User: What chemical problem does this site pose for an antibody?

Expert: The target, a DUF2508 domain-containing protein from Sporosarcina newyorkensis, presents helices and a loose tail where greasy and aromatic side chains lie among charges of both signs. A binder has to cover the former without stranding the latter. All structures and outcomes here come from a prediction model, and real binding may differ.

User: These are the sequences.

Target: MLFGKKNKLKKEYDDRLRDLMLEAKEDWERAREVESYINDYDEDVLTQRKMAECRYFYLFREAKIRNLGNG

Starting Fv: VH: QVQLQQSGPELVRPGVSVKISCKGSGYTFRYHAMHWVKQSHAESLEWIGVIRPRSLRINYNQKFKDKATMTVDISSSTAYLELARLTSEDSAIYYCAREDFFTFGPVYWGQGTLVTVSS VL: DIVMTQTPKFLLVSAGDKVTITCKASQSDELLVTWYQQKPGQSPKLLIYYNSDRHTGVPDRFTGSGYGTDFTFTISTVQAEDLAVYFCQQGKFGPGTFGGGTKVEIK

Folding the sequences together gives this model.
């Protein structure tokens, strides 16, 4: 009973982390795409790509610690 | 176990189109992007593009923009590559390849589909 | 497009030798490079991603390193089953581009 609740909460957290990583992958890809289509330097576009990159790698590190990579 | 099963070899005449299928199994299809890669010979890999089934975002290598069309059918867990107006230069092995959770590139590759364009 | 210049194109080595393959990118010093192995008659297999991270199940004799535009793939002690063509790829900016490949043969 207690172990069943603990396992359910762990699974829910892991599933949410997977969803966040998938969103971060797509956000980072989109930011890179936007950056690739502009002709001139744009500080806001570059900053958005770097922020998306930082967010992705933050989540990537957490997911690696939790061994979530094969799913 | 992740598996990508591609449709069989194609022998076609110039000018026609071919549609290659890639059925994914052993994973949740909508979560992972599918790449397509052309191999003209042992030392020539060319990235065609990537399609993300969840968002339906598609990115093509501009070289293939007018040649290739990528689609997915989530209900059948199948990705498709259509090649239009084939010429002898389109003869190659075409791979589908799934991204891993941790990567932005091909990780799990299908067995390849040989396309031969003959006179 | 970012060009990945891969050298050497061919290596003939003995079992136990160290193999070193390099890829040089035409621009950008923030690239994330992936290394693939393609054995004869097989599909490519990912070995290294994000410059130096080993994919699950890949033996530790395979390593990747690099920063900026210069990236290195190493087989510390090559074995007979390592006969293959090796490719680098970058996919962070623009279309994913592969290096021209390095054919490794074992004497």
């Amino acid at each position: 009973m207690l172990f069943g609740k603990k396992n359910k909460l762990k699974k829910e957290y892991d599933d949410r982390l997977r969803d966040l990583m998938l969103e971060a992958k797509e956000d980072w890809e989109r930011a890179r795409e936007v950056e690739s289509y502009i002709n001139d330097y744009d500080e806001d576009v570059l900053t958005q790509r770097k922020m998306a990159e930082c967010r992705y790698f933050y989540l990537f590190r957490e997911a690696k610690i939790r061994n979530l990579g094969n799913g | 176990q992740v598996q990508l099963q591609q449709s069989g070899p194609e022998l076609v005449r110039p000018g026609v189109s071919v549609k290659i299928s890639c059925k994914g199994s052993g994973y949740t299809f909508r979560y992972h992007a599918m790449h397509w890669v052309k191999q003209s010979h042992a030392e020539s890999l060319e990235w065609i593009g990537v399609i993300r089934p969840r968002s339906l975002r598609i990115n093509y290598n501009q070289k293939f923009k007018d040649k290739a069309t990528m689609t997915v059918d989530i209900s059948s867990s199948t990705a498709y590559l259509e090649l239009a107006r084939l010429t002898s230069e389109d003869s190659a092995i075409y791979y589908c390849a799934r991204e891993d959770f941790f990567t932005f590139g091909p990780v799990y590759w299908g067995q390849g589909t040989l396309v031969t364009v003959s006179s | 497009d970012i060009v990945m210049t891969q050298t050497p194109k061919f290596l003939l080595v003995s079992a136990g030798d160290k193999v070193t393959i390099t890829c040089k990118a035409s621009q950008s010093d923030e690239l994330l490079v992936t290394w693939y192995q393609q054995k004869p008659g097989q599909s490519p297999k990912l070995l290294i991603y994000y410059n130096s991270d080993r994919h699950t199940g890949v033996p530790d004799r395979f390593t990747g390193s690099g920063y900026g535009t210069d990236f290195t793939f190493t087989i510390s002690t090559v074995q007979a089953e390592d006969l293959a063509v090796y490719f680098c790829q970058q996919g962070k900016f623009g279309p994913g581009t592969f290096g021209g490949g390095t054919k490794v043969e074992i004497k």

How are residues named?

Expert: H: and L: mark the antibody's heavy and light chains, each numbered sequentially, and target residues have no prefix. Each trial is compared with the baseline, the best design so far.

User: What do H:D100Q and L:F93D do?

Expert: Computed binding goes down, so the starting design remains the baseline. In CDR-H3, H:Q100 keeps the backbone hydrogen bond to K25. In CDR-L3, L:F93 lies against R49, whereas the aspartate only grazes R32 and S36, so losing the ring may be the cost.

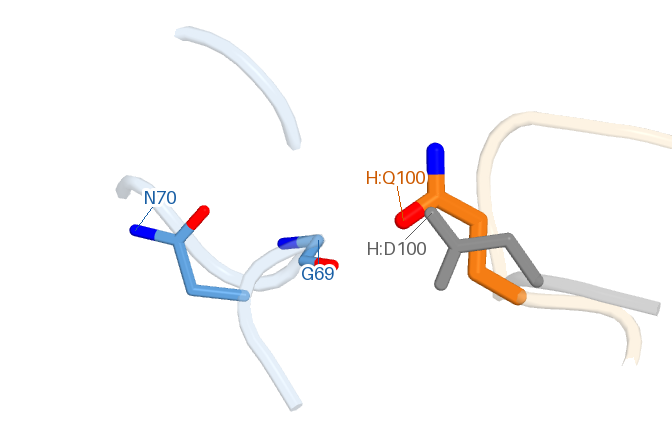
H:D100Q near G69 and N70, with the old side chain gray, the new one orange and target residues blue. Throughout, dashed lines are the polar contacts of just the one model drawn; the description keeps to bonds found in a majority of the models.

User: And H:Y31D with H:F102Y?

Expert: This pair is predicted to bind better and becomes the baseline. Position H:31, in CDR-H1, touches L22 either way. In CDR-H3, H:Y102 keeps the ring against F60, A63 and K64 and adds hydrogen bonds to the backbone of A63, L68 and G69. Its hydroxyl plausibly satisfies exposed backbone where the helix ends, though the substitutions are not tested separately.

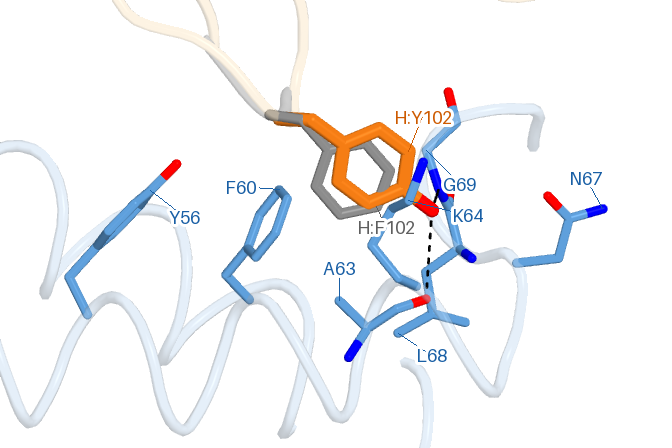
H:F102Y among Y56, F60, A63, K64, L68 and G69.

User: What about H:Y102W and L:Y50P?

Expert: Computed binding falls, and neither is kept. The tryptophan contacts M21 and F60 but lacks tyrosine's bonds to A63, L68 and G69. In CDR-L2, proline retains F57 and F60 while giving up both the contact and the hydrogen bond with Y56.

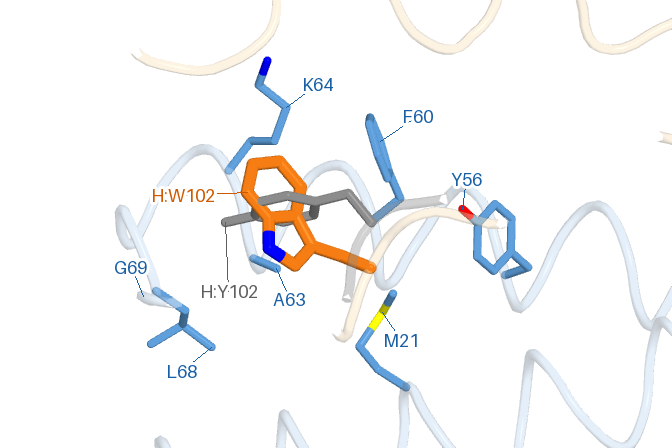
H:Y102W with M21, Y56, F60, A63, K64 and L68.

User: How do H:E99T and L:L32K fare?

Expert: They are predicted to bind worse and are dropped. Threonine in CDR-H3 cannot replace the salt bridge from H:E99 to K25. In CDR-L1, L:K32 stays on W28 and pairs with E53 but loses F57. The new ion pair apparently does not cover the losses.

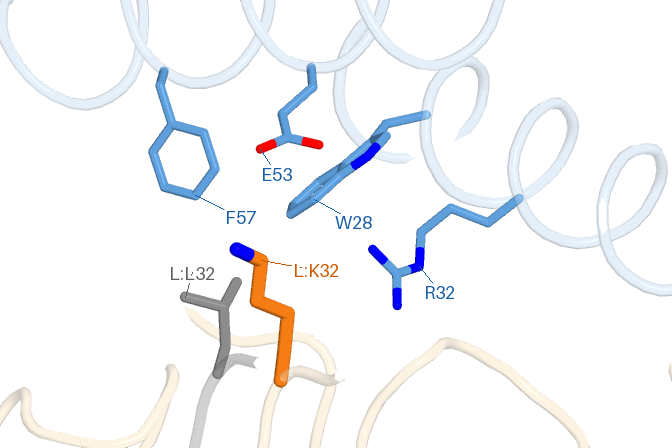
L:L32K beside W28, R32, E53 and F57.

User: What happens with L:Y49F and L:D53Y?

Expert: Computed binding drops, leaving the baseline unchanged. Framework residue L:49 still meets F60, but without its hydroxyl it cannot bond to K64. In CDR-L2, L:Y53 makes fuller contact with F60 than aspartate does, yet the extra aromatic surface brings no net benefit.

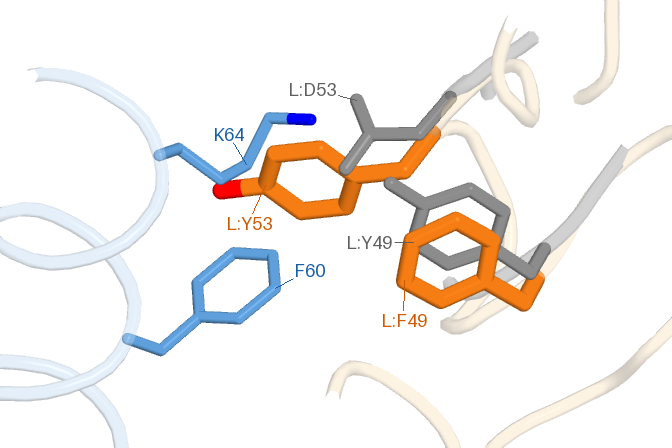
L:Y49F and L:D53Y near F60 and K64.

User: And H:R54L with H:Y102R?

Expert: The design is predicted to bind much worse and is set aside. H:R54, in CDR-H2, only brushes L22 and E26, and leucine finds no lasting partner. H:R102 keeps F60 and the bond to the L68 backbone but loses Y56, A63, K64 and G69. A flexible, charged chain probably fills this hollow less well than a ring.

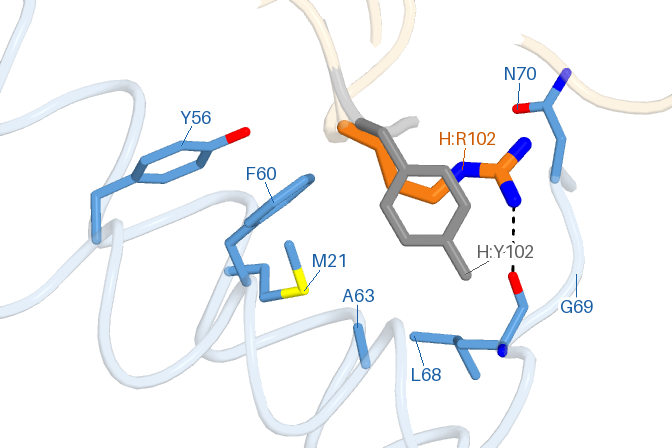
H:Y102R with Y56, F60, A63, L68 and G69.

User: What comes of H:D31L and H:R57Y?

Expert: Computed binding is essentially unchanged, so the baseline stays. H:L31 touches L22 just as aspartate does. In CDR-H2, tyrosine gives up the salt bridges from H:R57 to E29 and E33, but also removes a positive charge near R30. That relief, and a new bridge from H:R54 to E26, may offset the loss.

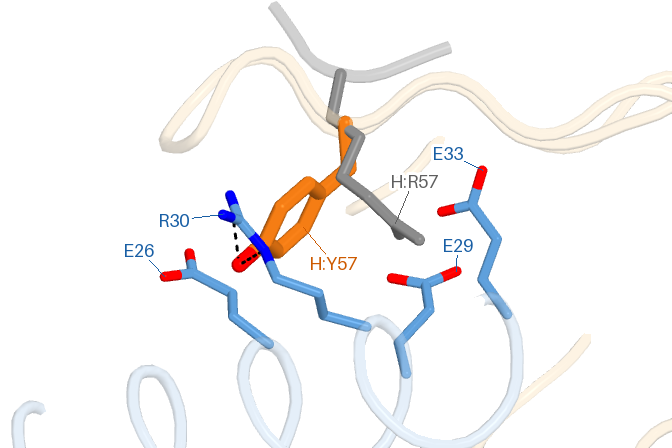
H:R57Y near E26, E29, R30 and E33.

User: How about H:R54K and L:Y50L?

Expert: Predicted binding is worse, and both are discarded. H:K54 has no consistent contact, though arginine has little to lose. Like proline, L:L50 keeps F57 and F60 but not Y56, and H:Y102 also loses its backbone bond to Y56. This suggests that Y56 needs more than a small greasy neighbour.

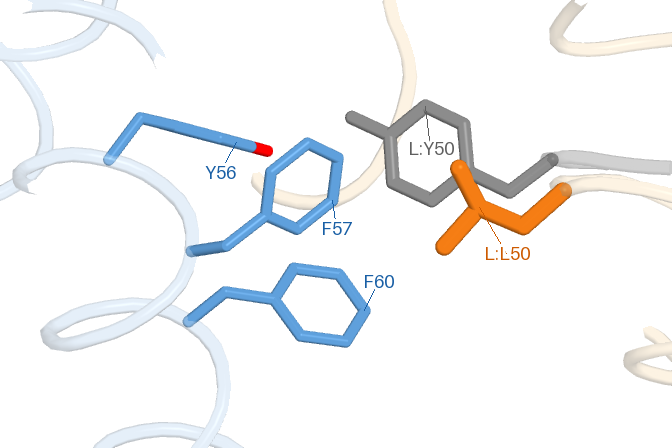
L:Y50L facing Y56, F57 and F60.

User: What if L:Y50L comes with H:F101W instead?

Expert: Computed binding goes down sharply, and the baseline holds. L:L50 again misses Y56. In CDR-H3, H:W101 keeps M21, L22 and L68 and reaches F60 but leaves R18 and G69, while H:Y102 loses A63 and K64. The larger ring may crowd its neighbour.

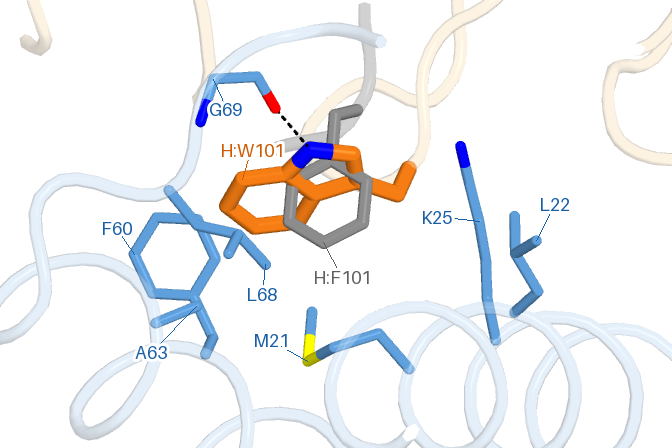
H:F101W among M21, L22, F60, A63 and L68.

User: And H:R52F with H:F101L?

Expert: Computed binding goes up, making this the baseline. In CDR-H2, H:F52 still rests against E26 and E29, without arginine's salt bridge. H:L101 retains R18, M21, L22 and L68, trades a backbone bond to K25 for one to Y56, and pairs backbones with N70. H:D100 and H:R98 also gain bonds to N70 and G71. A smaller side chain may let the tail settle closer, though H:F52 could contribute too.

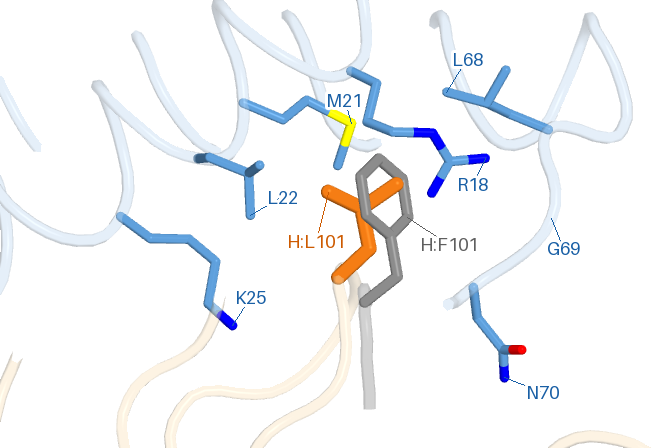
H:F101L with R18, M21, L22, L68 and N70.

User: What do H:F52L and H:Y102G give?

Expert: The pair is predicted to bind far worse and is not adopted. No reliable arrangement of the complex emerges, so new contacts cannot be read. Glycine removes the ring that spans M21, F60, A63 and K64, a likely cause, but the ring against E26 and E29 goes too.

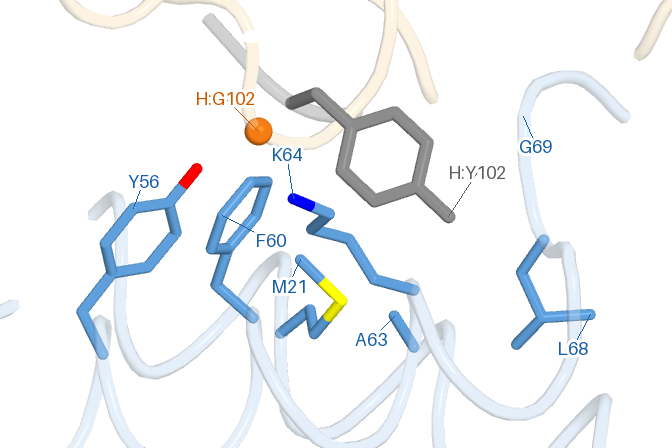
H:Y102G near M21, Y56, F60, A63 and K64.

User: How does H:L101F do with L:K92L?

Expert: Computed binding falls steeply, so neither carries forward. Restoring phenylalanine regains A63 and G69 but loses the bonds to N70 and Y56. In CDR-L3, L:L92 touches W28 but lacks lysine's salt bridge to E53 and backbone bond to R32. Both positions shed polar contacts, and either could be responsible.

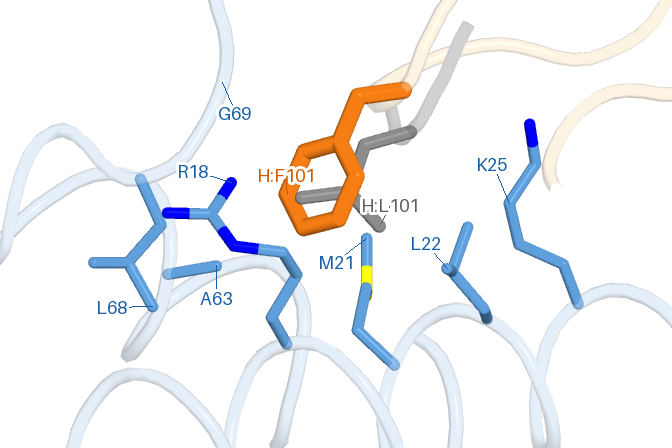
H:L101F among R18, M21, L22, A63, L68 and G69.

User: What about H:T103F and L:K92Y?

Expert: This design is predicted to bind better and takes over as the baseline. In CDR-H3, H:F103 simply keeps the backbone bond to K25. L:Y92 lies against W28, R32, R49 and E53, keeps the backbone bond to R32, and hydrogen bonds to R49 and E53. Tyrosine seems to suit this mixed patch, offering a broad face and a polar tip without lysine's repulsion of R49, though its share of the gain is not isolated.

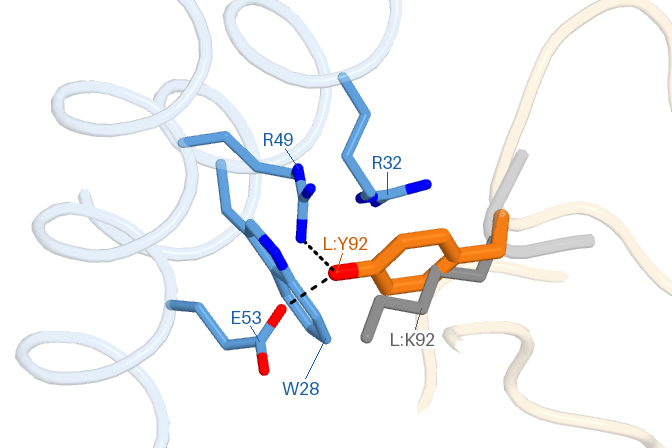
L:K92Y with W28, R32, R49 and E53.

User: And H:L101Q with H:F103L?

Expert: Predicted binding is much worse, and the baseline stands. H:L103 keeps the K25 bond and adds F60. H:Q101 holds on to R18 but leaves M21, L22, L68 and N70, probably because a polar amide is a poor match for that greasy cluster.

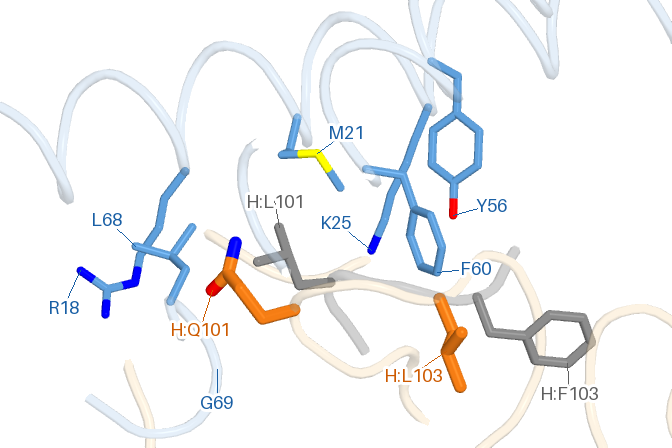
H:L101Q and H:F103L near R18, M21, K25, F60 and L68.

User: What follows from H:H32V and H:Y102E?

Expert: Computed binding drops a long way, and both are rejected. The model cannot place the antibody with confidence, so any explanation is tentative. H:H32, in CDR-H1, only skims L22 and the tail, whereas glutamate at H:102 would put a charge where tyrosine covers M21, F60 and L68.

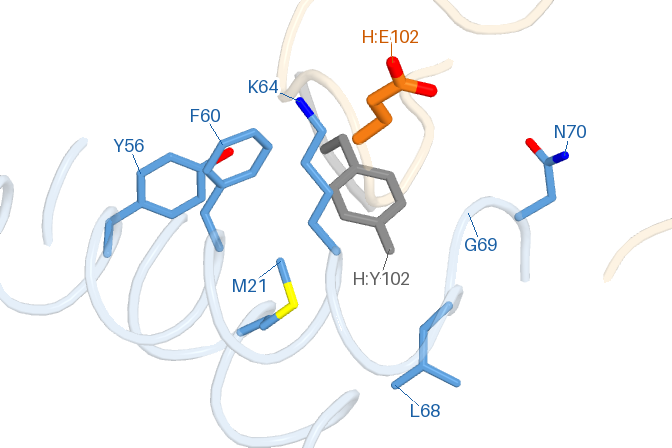
H:Y102E near M21, Y56, F60, K64 and L68.

User: How do H:R54K and L:G91R turn out?

Expert: They are predicted to bind far worse and are left out. H:K54 gains a salt bridge to D19. In CDR-L3, L:R91 keeps glycine's backbone bond to R32 and pairs with E29, but brings its charge close to R32, while H:R57 loses its own bridge to E29. Repulsion and crowding may outweigh the new pairs.

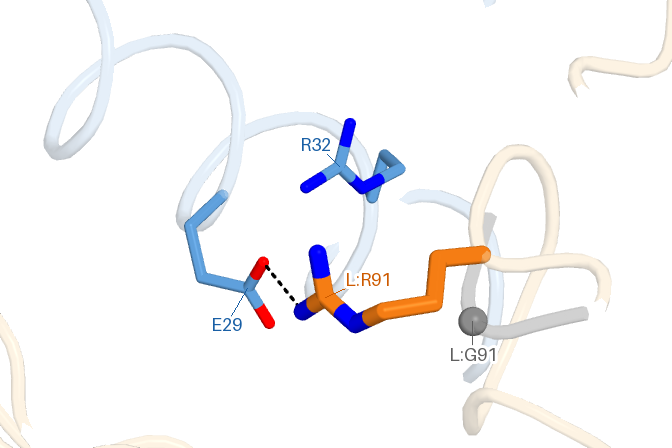
L:G91R beside E29 and R32.

User: Which design is best overall?

Expert: The one carrying H:Y31D, H:R52F, H:F101L, H:F102Y, H:T103F and L:K92Y. It is predicted to bind far better than the start, with a confidently modelled interface.

Final Fv: VH: QVQLQQSGPELVRPGVSVKISCKGSGYTFRDHAMHWVKQSHAESLEWIGVIFPRSLRINYNQKFKDKATMTVDISSSTAYLELARLTSEDSAIYYCAREDLYFFGPVYWGQGTLVTVSS VL: DIVMTQTPKFLLVSAGDKVTITCKASQSDELLVTWYQQKPGQSPKLLIYYNSDRHTGVPDRFTGSGYGTDFTFTISTVQAEDLAVYFCQQGYFGPGTFGGGTKVEIK

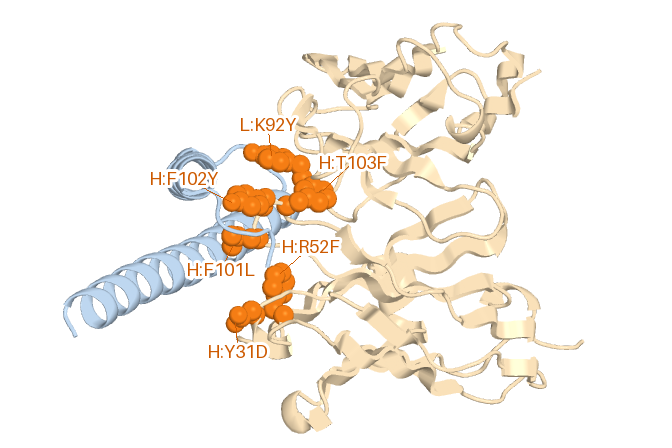
The final complex, with the target pale blue, the binder pale orange and side chains that differ from the start as orange spheres.

User: So what does this target want from a binder?

Expert: Substitutions come in pairs, so each preference is an inference. The predictions favor a hydrophobic CDR-H3 tip, with a compact leucine at H:101 against M21, L22 and L68, and tyrosine at H:102, covering F60 while bonding to the backbone of A63 and L68. Nearby, H:E99 pairs with K25, and the unvaried H:F104 covers K25, W28 and R32.

On the light chain, they favor tyrosine at L:50 against Y56, F57 and F60, tyrosine at L:92 between W28, R49 and E53, leucine at L:32 on W28, and a ring at L:93 by R49. Positions H:31 and H:57 look more tolerant.

They disfavor tryptophan or glutamine at H:101, charge, glycine or tryptophan at H:102, smaller nonaromatic residues at L:50, and arginine at L:91 beside R32. Added salt bridges do not reliably raise computed binding here, and the favored designs combine close nonpolar contact with well-placed hydrogen bonds.